The target is an alpha amylase C-terminal domain-containing protein from Salmonella enterica, possibly just one domain of it.

Target sequence: SNCIAFSRSGTEENPGCVVVLSNGDDGEKTLLLGDNYANKTWRDFLGNRNEHVVTNDQGEATFFCNAGSVSVWVIEDV

The starting binder is an antibody Fv: VH: EVQLVESGGGLVQPGGSLRLSCAASGFTVDDYAIHWVRQAPGKGLEWVGALAVSGTPYYNSNLKSRFTISRDTSKNTVYLQMNSLRAEDTAVYYCARILTRGLSRAIGYWGQGTLVTVSS VL: DIQMTQSPSSLSASVGDRVTITCRASESISSWLSWYQQKPGKAPKLLIYNANKLQSGVPSRFSGSGSGTDFTLTISSLQPEDFATYYCKQYYTTPFTFGQGTKVEIK

Backbone model:
Amino acid sequence: SNCIAFSRSGTEENPGCVVVLSNGDDGEKTLLLGDNYANKTWRDFLGNRNEHVVTNDQGEATFFCNAGSVSVWVIEDV
Amino acid sequence: EVQLVESGGGLVQPGGSLRLSCAASGFTVDDYAIHWVRQAPGKGLEWVGALAVSGTPYYNSNLKSRFTISRDTSKNTVYLQMNSLRAEDTAVYYCARILTRGLSRAIGYWGQGTLVTVSS
Amino acid sequence: DIQMTQSPSSLSASVGDRVTITCRASESISSWLSWYQQKPGKAPKLLIYNANKLQSGVPSRFSGSGSGTDFTLTISSLQPEDFATYYCKQYYTTPFTFGQGTKVEIK
């Protein structure tokens, strides 16, 4: 696959993140992050993507990255 | 030590405008979400809105057309601009900070509040 | 908007009593609920966050439980300093909302 994704768990002190990488075309990956991540709004920390991503009731969402690039998604802190 | 100090409250006529300030110390205002919460005399707490770490504002559905939240990072201060004020806006206004940057987004620190009275 | 309904609206109890306050959300909020104590003339103070986690510096007689729609704040042995109004708040989705409050009076 030309696209991979992984997450780092958050804590009370650290929000965690989701990283998506592609060494080819635009990429996307759907991740199930769990109930602790339900209804969270995520933004690309690097600014390579401008959309917000919202996890559903199970903490699941699809995260994107640009071709040959990386996106680092962090929870919008509100 | 985390501290939040509200100011700018006072008496204002209906239809008027008022800007409240929330001066922060012990942290930088663009590192934590800042909320505004109000309490009418003898009544419960009502969420007014918040400014996310990104700078994106969120508002109570009934107030979003009249209230604006902003910040000035050089002064480490968050503002609540209130326009077209009505008698029902009479309340003590609190600014508050979330507890942590992580998953625990409960409001954890509160200012002392500033009283806004809207009366003719 | 998610409505938060507290019960009871007020109660009167003796020192040493076990006190239970409930909070019901109009739709599931997972565990994104906090409890606040407010004394007259003062700002609210955080007691419990994420439904059941005790904030630092809060006496262990306070505890929280629940998930989904039904939540409980318990004071295991009421003390004179617990005279206050208690509020729940959901922070699952904006606009965030508080319950109407529960006033606890001590005889």
């Amino acid at each position: 696959s030309n696209c991979i994704a992984f997450s780092r768990s958050g804590t009370e002190e650290n929000p965690g993140c989701v990283v998506v990488l592609s060494n080819g075309d635009d990429g996307e990956k759907t991740l199930l992050l769990g109930d602790n991540y339900a209804n969270k709004t995520w933004r690309d920390f690097l600014g390579n993507r401008n959309e917000h991503v919202v996890t559903n009731d199970q903490g699941e969402a699809t995260f994107f990255c640009n071709a040959g690039s990386v996106s680092v998604w962090v929870i919008e802190d509100v | 030590e985390v501290q939040l100090v509200e100011s700018g409250g006072g008496l204002v006529q209906p239809g008027g405008s008022l800007r409240l300030s929330c001066a922060a110390s012990g942290f930088t205002v663009d590192d934590y979400a800042i909320h505004w919460v109000r309490q009418a005399p003898g009544k419960g707490l009502e969420w007014v809105g918040a400014l996310a770490v990104s700078g994106t504002p969120y508002y109570n559905s009934n107030l979003k057309s009249r209230f604006t939240i902003s910040r000035d990072t050089s002064k480490n201060t968050v503002y609540l601009q209130m326009n077209s004020l009505r008698a029902e806006d009479t309340a003590v206004y609190y600014c508050a900070r979330i507890l942590t940057r992580g998953l625990s987004r409960a409001i954890g620190y509160w200012g002392q509040g500033t009283l806004v009275t809207v009366s003719s | 908007d998610i409505q938060m309904t507290q019960s009871p609206s007020s109660l009167s109890a003796s020192v040493g009593d076990r006190v239970t306050i409930t909070c019901r959300a109009s739709e599931s909020i997972s565990s994104w609920l906090s409890w606040y104590q407010q004394k007259p003339g003062k700002a609210p103070k955080l007691l419990i966050y994420n439904a059941n986690k005790l904030q630092s510096g809060v006496p262990s007689r306070f505890s929280g439980s629940g998930s989904g729609t039904d939540f409980t704040l318990t004071i295991s042995s009421l003390q004179p300093e617990d005279f206050a109004t208690y509020y729940c708040k959901q922070y699952y989705t904006t606009p965030f909302t508080f319950g109407q409050g529960t006033k606890v009076e001590i005889k």

Numbering is sequential along each chain. Binder residues are marked VH or VL, and unmarked residues belong to the target.

The site includes the target's tail, E76, D77 and V78, which offers two acidic side chains and a hydrophobic one. All three VH CDRs and CDR-L3 meet this tail. CDR-H3 also reaches the acidic pair E12 and E13, while VL lies along N36 to K40 and touches D57.

All structures and binding effects here are computed, and none has been tested experimentally. Each mutant is made from the baseline, the best design so far.

## Mutant 1

How does VH A52F + VL Y92F alter the interaction with the target?

Prediction: The interaction is diminished, so the starting design remains the baseline. VH A52 in CDR-H2 rests against E76 and V78, where a ring may not fit. VL Y92 in CDR-L3 hydrogen-bonds to D57, and phenylalanine lacks its hydroxyl. The mutant has no reliable pose to separate these explanations.

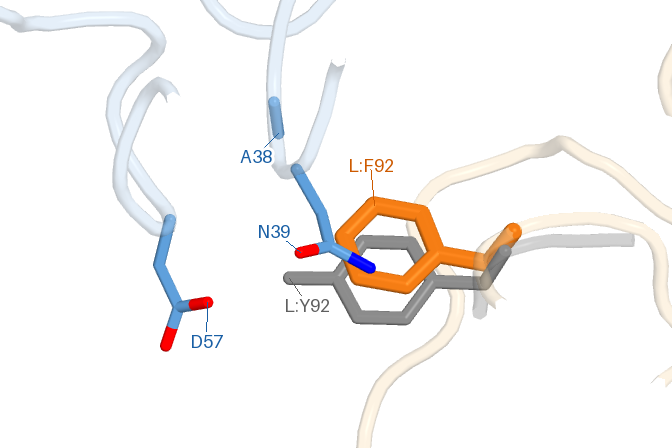
VL Y92F overlaid on the baseline pose near A38, N39 and D57, with the old side chain gray, the new one orange and target residues blue. Here and below, any dashes link polar atoms that lie close in one sampled model; the description keeps to bonds found in a majority of the models.

## Mutant 2

Is VL Y92R a downgrade from the baseline?

Prediction: No, essentially a lateral move, and it is not kept. Tyrosine lies against A38 and N39 and hydrogen-bonds to N39 and D57. Arginine could in principle pair with D57, but only grazes these residues. The tyrosine's contacts therefore seem dispensable.

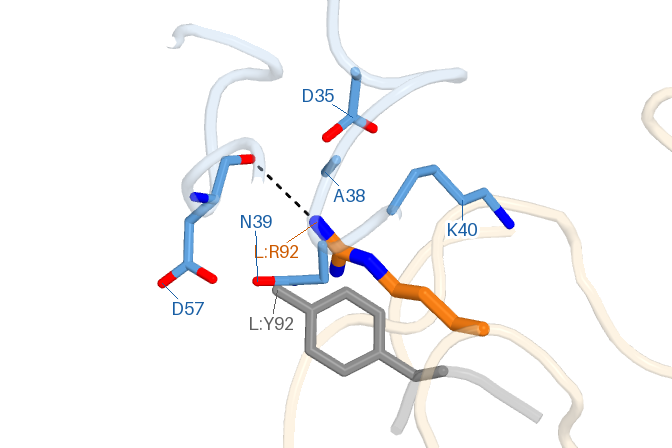
VL Y92R near A38, N39, K40 and D57.

## Mutant 3

What does VH T100N + R101N + R105L do to complex formation?

Prediction: Complex formation is disfavoured, and the baseline stands. In CDR-H3, VH T100 hydrogen-bonds to the E12 backbone, and both arginines form salt bridges with D77. Removing two positive charges beside an acidic tail may be costly, but the new contacts are uncertain and no single substitution can be blamed.

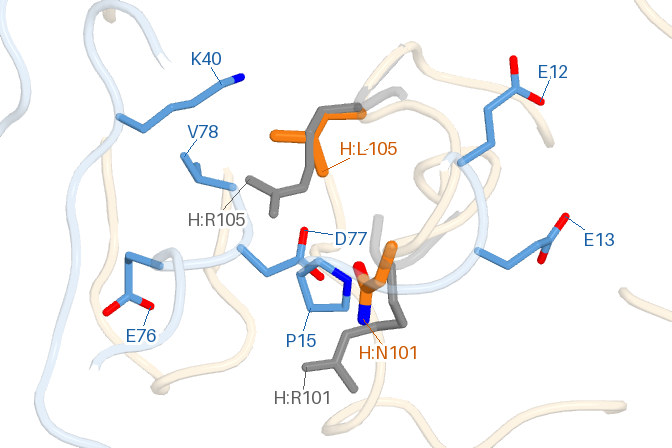
VH R101N + R105L overlaid on the baseline pose near E76, D77 and V78.

## Mutant 4

Does VH A52Y + G102Q weaken or strengthen the binder's grip?

Prediction: It weakens it, and both substitutions are dropped. Tyrosine puts another ring where alanine meets E76 and V78. Glutamine adds bulk where VH G102 in CDR-H3 skims T11 to P15. Without a dependable pose, crowding at either position is only a possibility.

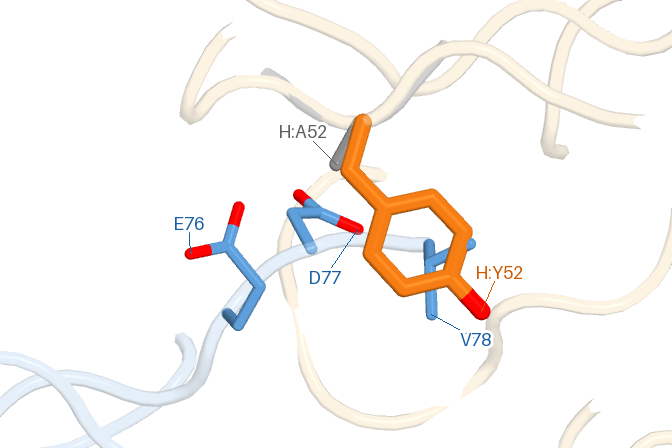
VH A52Y overlaid on the baseline pose near E76, D77 and V78.

## Mutant 5

Does VH H35W + S104K help or hurt?

Prediction: Neither, so the baseline stays. In CDR-H1, tryptophan only brushes V78, as histidine does. In CDR-H3, lysine keeps serine's contact with E12 and adds a salt bridge to E13. However, VH T100 loses its hydrogen bond to E12 and VH L103 leaves Y37, so gains and losses may cancel.

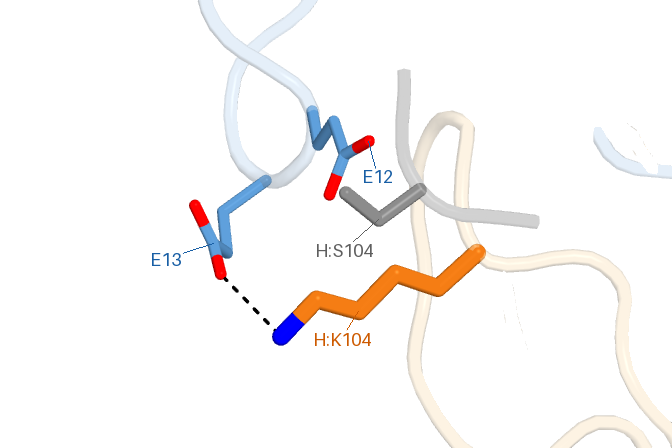
VH S104K beside E12 and E13.

## Mutant 6

How would VH T56M change engagement with the target?

Prediction: It leaves engagement about the same and is not adopted. This CDR-H2 threonine scarcely reaches E76. The longer methionine makes only glancing contact with E76 and H52, probably burying too little surface to matter.

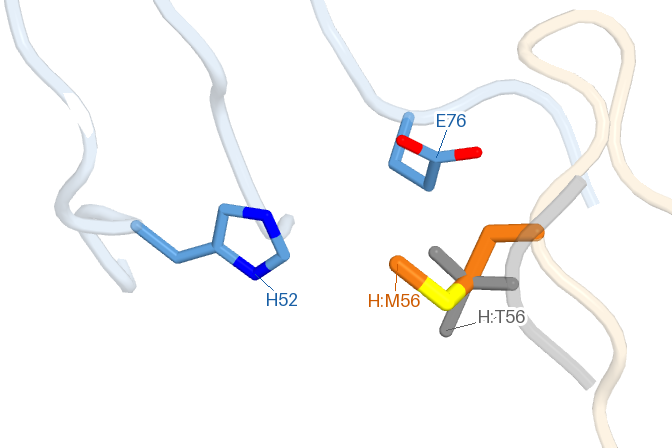
VH T56M near H52 and E76.

## Mutant 7

How does VH R105N + VL S30N alter the interaction?

Prediction: The interaction is enhanced, and both substitutions enter the baseline. VH R105 pairs with D77 but also sits near the positive K40. Neutral asparagine avoids that repulsion while hydrogen-bonding to D77 and the V78 backbone. In CDR-L1, VL N30 extends serine's faint contact with D35 to A38 and D57. The VH contacts change more, but either substitution could contribute.

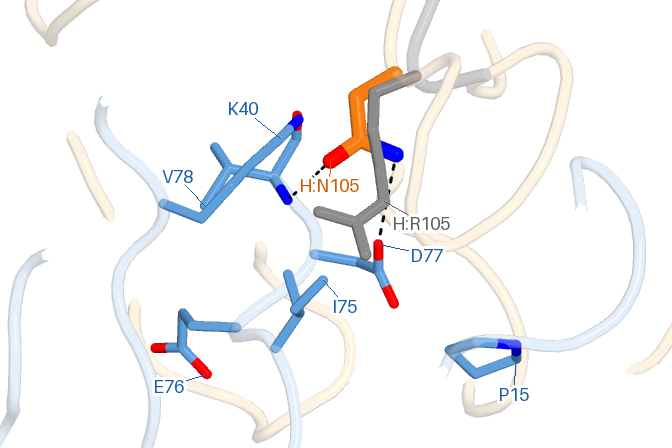
VH R105N near K40, D77 and V78.

## Mutant 8

Should VH A33G + VH L103F + VL Y92R be considered a downgrade?

Prediction: Yes, a downgrade, and it is discarded. Glycine removes the CDR-H1 methyl group that touches V78, and phenylalanine enlarges a CDR-H3 leucine seated against N36 and Y37. VL Y92R is neutral alone on the earlier baseline, which casts suspicion on the VH pair, although the new pose is uncertain.

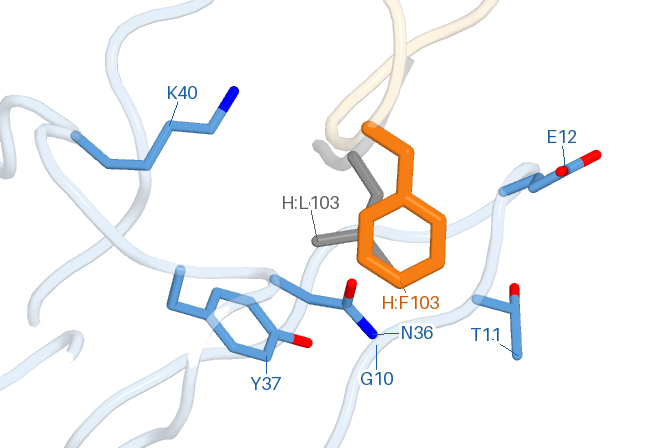
VH L103F near N36, Y37 and K40.

## Mutant 9

What is the effect of VH A50G on complex formation?

Prediction: Complex formation is essentially unaffected, and alanine stays. This CDR-H2 residue loses its marginal contact with V78, while VH S104 gains a hydrogen bond to E12. The methyl group appears to contribute little.

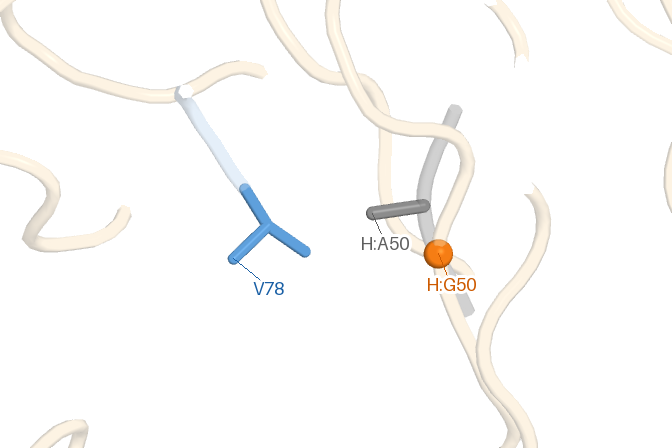
VH A50G near V78.

## Mutant 10

Does VL Y92F alone loosen or tighten the grip?

Prediction: Neither, and the baseline is retained. Phenylalanine lies against A38 and N39 without tyrosine's hydrogen bonds to N39 and D57. Their loss seems cheap, which points to VH A52F as the likelier problem in mutant 1, though the baselines differ.

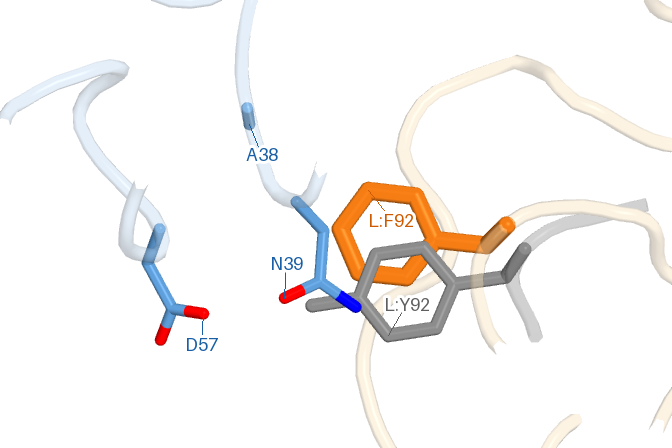
VL Y92F near A38, N39 and D57.

## Mutant 11

Does VH T100Y help or hurt?

Prediction: Neither, so it is not carried forward. Threonine hydrogen-bonds to the E12 backbone, whereas tyrosine lies across E12 and E13 and bonds to E13. Trading one polar contact for another on this acidic pair apparently gains nothing.

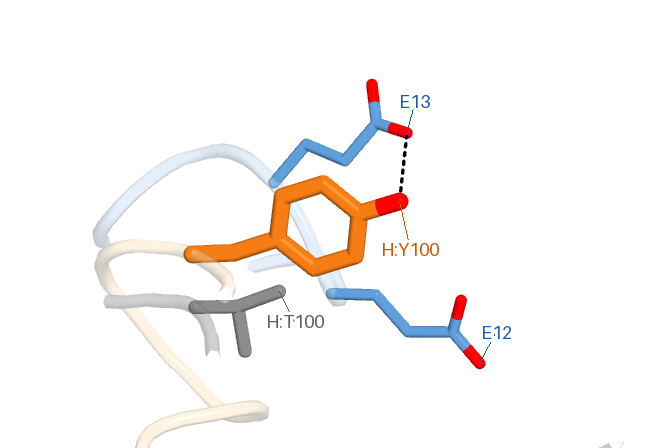
VH T100Y beside E12 and E13.

## Mutant 12

How would VH R101Q + N105R change engagement?

Prediction: Engagement is essentially unchanged, and the baseline holds. Glutamine gives up the salt bridge to D77, and VH V53 also loses its backbone bond there. The restored arginine bonds to the D77 backbone in place of asparagine's bonds to D77 and V78. A regained backbone bond between VH L103 and T11 may compensate, but the contacts do not fully explain the tie.

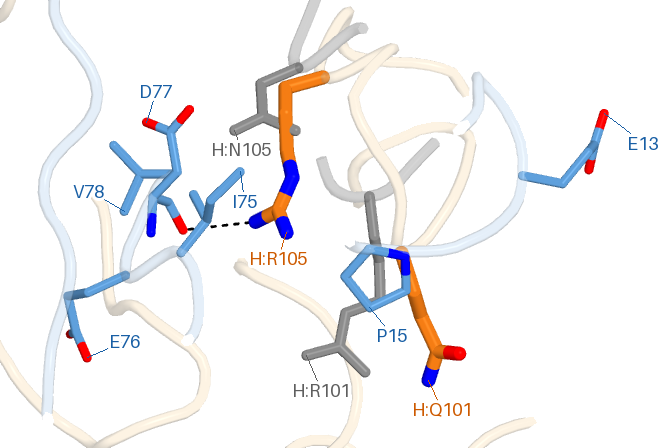
VH R101Q + N105R near E13, P15, D77 and V78.

## Mutant 13

How does VH G102D alter the interaction?

Prediction: The interaction is enhanced, making this the new baseline. Aspartate keeps glycine's backbone hydrogen bonds to K40 and D77, nestles against P15 and I75, and adds a hydrogen bond to the G16 backbone. This close fit seems to outweigh placing a negative charge near D77.

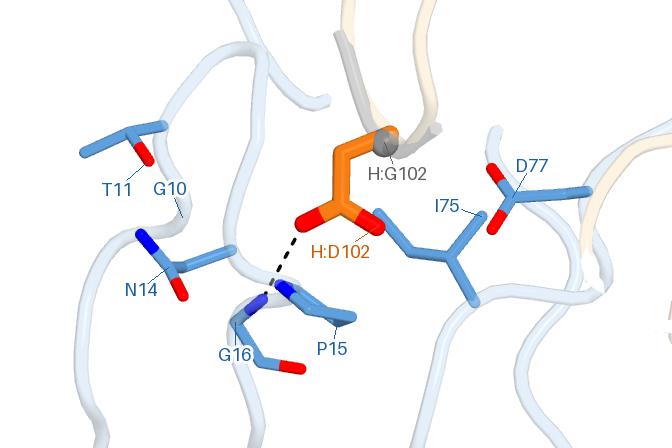
VH G102D near P15, G16, I75 and D77.

## Mutant 14

Is VH T56I + I98N a downgrade from the baseline?

Prediction: Yes, a large one, and neither substitution is kept. In this baseline VH T56 hydrogen-bonds to E76, which an isoleucine side chain cannot do. VH I98 in CDR-H3 hardly meets D77 and V78, but its hydrophobic bulk may support the loop. No trustworthy pose emerges to distinguish these effects.

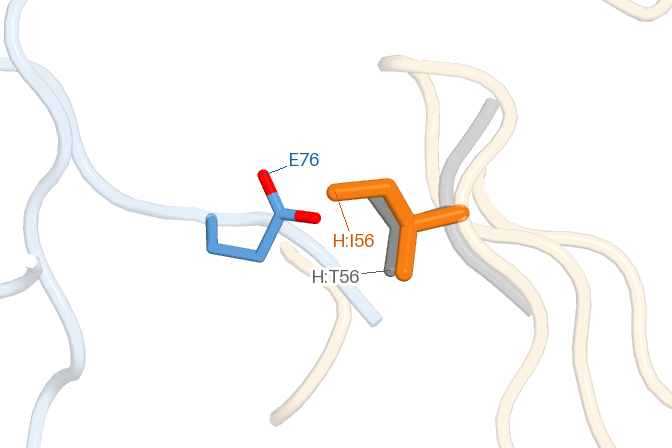
VH T56I overlaid on the baseline pose near E76.

## Mutant 15

What does VH D102E do to complex formation?

Prediction: Complex formation is strongly disfavoured, so aspartate stays. Glutamate loses the contacts with P15, G16, K40, I75 and D77 and merely brushes E13. The binder shifts, and VH L103 leaves N36 and Y37. Since the charge is the same, the extra methylene is probably more than this spot can accommodate.

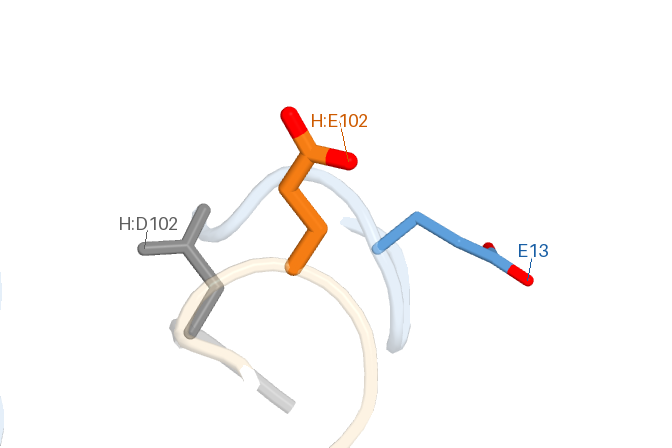
VH D102E near E13, with the baseline binder overlaid on the mutant's pose.

## Mutant 16

Does VH I98S weaken or strengthen the grip?

Prediction: It weakens it greatly, and isoleucine is retained. Isoleucine's faint contacts with D77 and V78 cannot explain so large a loss, and the mutant cannot be placed reliably. Together with mutant 14, this suggests that a smaller, polar residue here deprives CDR-H3 of hydrophobic support.

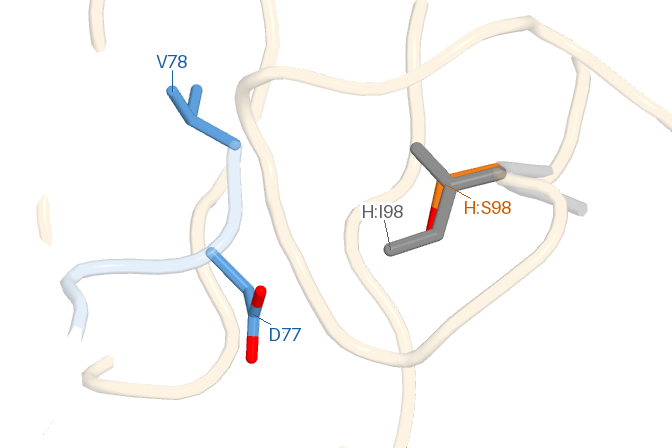
VH I98S overlaid on the baseline pose near D77 and V78.

## Mutant 17

Does VH T100R + VL Y92S + VL F96H help or hurt?

Prediction: It helps, and all three enter the baseline. VH R100 loses threonine's contact with E12 and finds no steady partner. In CDR-L3, VL S92 hydrogen-bonds to N39 but gives up D57, and VL H96 rests on V78 as phenylalanine does. Elsewhere, VH H35 closes onto V78 and VH T56 loses its bond to E76. Better enclosure of V78 may contribute, but no single substitution can be credited.

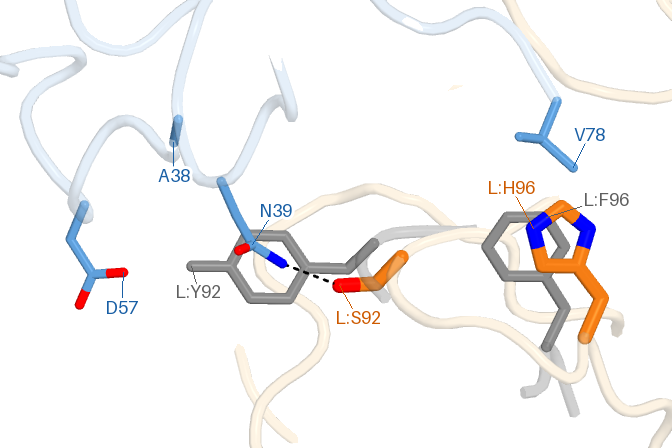
VL Y92S + F96H near A38, N39, D57 and V78.

## What this target wants from a binder

Mutant 17 is the best design overall and is predicted to bind far better than the start, with moderate confidence in its modelled interface. It carries VH T100R + G102D + R105N and VL S30N + Y92S + F96H.

Final sequence: VH: EVQLVESGGGLVQPGGSLRLSCAASGFTVDDYAIHWVRQAPGKGLEWVGALAVSGTPYYNSNLKSRFTISRDTSKNTVYLQMNSLRAEDTAVYYCARILRRDLSNAIGYWGQGTLVTVSS VL: DIQMTQSPSSLSASVGDRVTITCRASESINSWLSWYQQKPGKAPKLLIYNANKLQSGVPSRFSGSGSGTDFTLTISSLQPEDFATYYCKQYSTTPHTFGQGTKVEIK

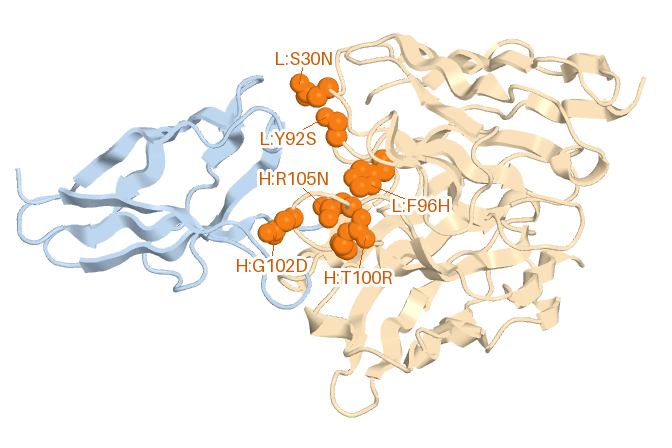
The final complex, with the target pale blue, the binder pale orange and side chains that differ from the start as orange spheres.

The predictions favour a binder that surrounds the target's tail. VH A33 and the rings of VH H35, VH Y58 and VL H96 enclose V78. The hydroxyl-bearing VH S54 and VH Y58 hydrogen-bond to E76. D77 takes bonds from the VH V53 backbone, positive VH R101 and neutral VH N105, although glutamine and arginine together serve about as well at the last two positions.

The clearest preferences are for a short aspartate at VH 102, reaching the G16 backbone, and a hydrophobic isoleucine at VH 98. VH L103 and VL W32 supply nonpolar surface along N36 to K40, while small polar residues at VL 30 and VL 92 bond to D57 and N39.

The predictions argue against glutamate at VH 102, small polar residues at VH 98 and, less certainly, aromatic rings at VH 52. Extra contacts with E12 and E13 bring no predicted gain.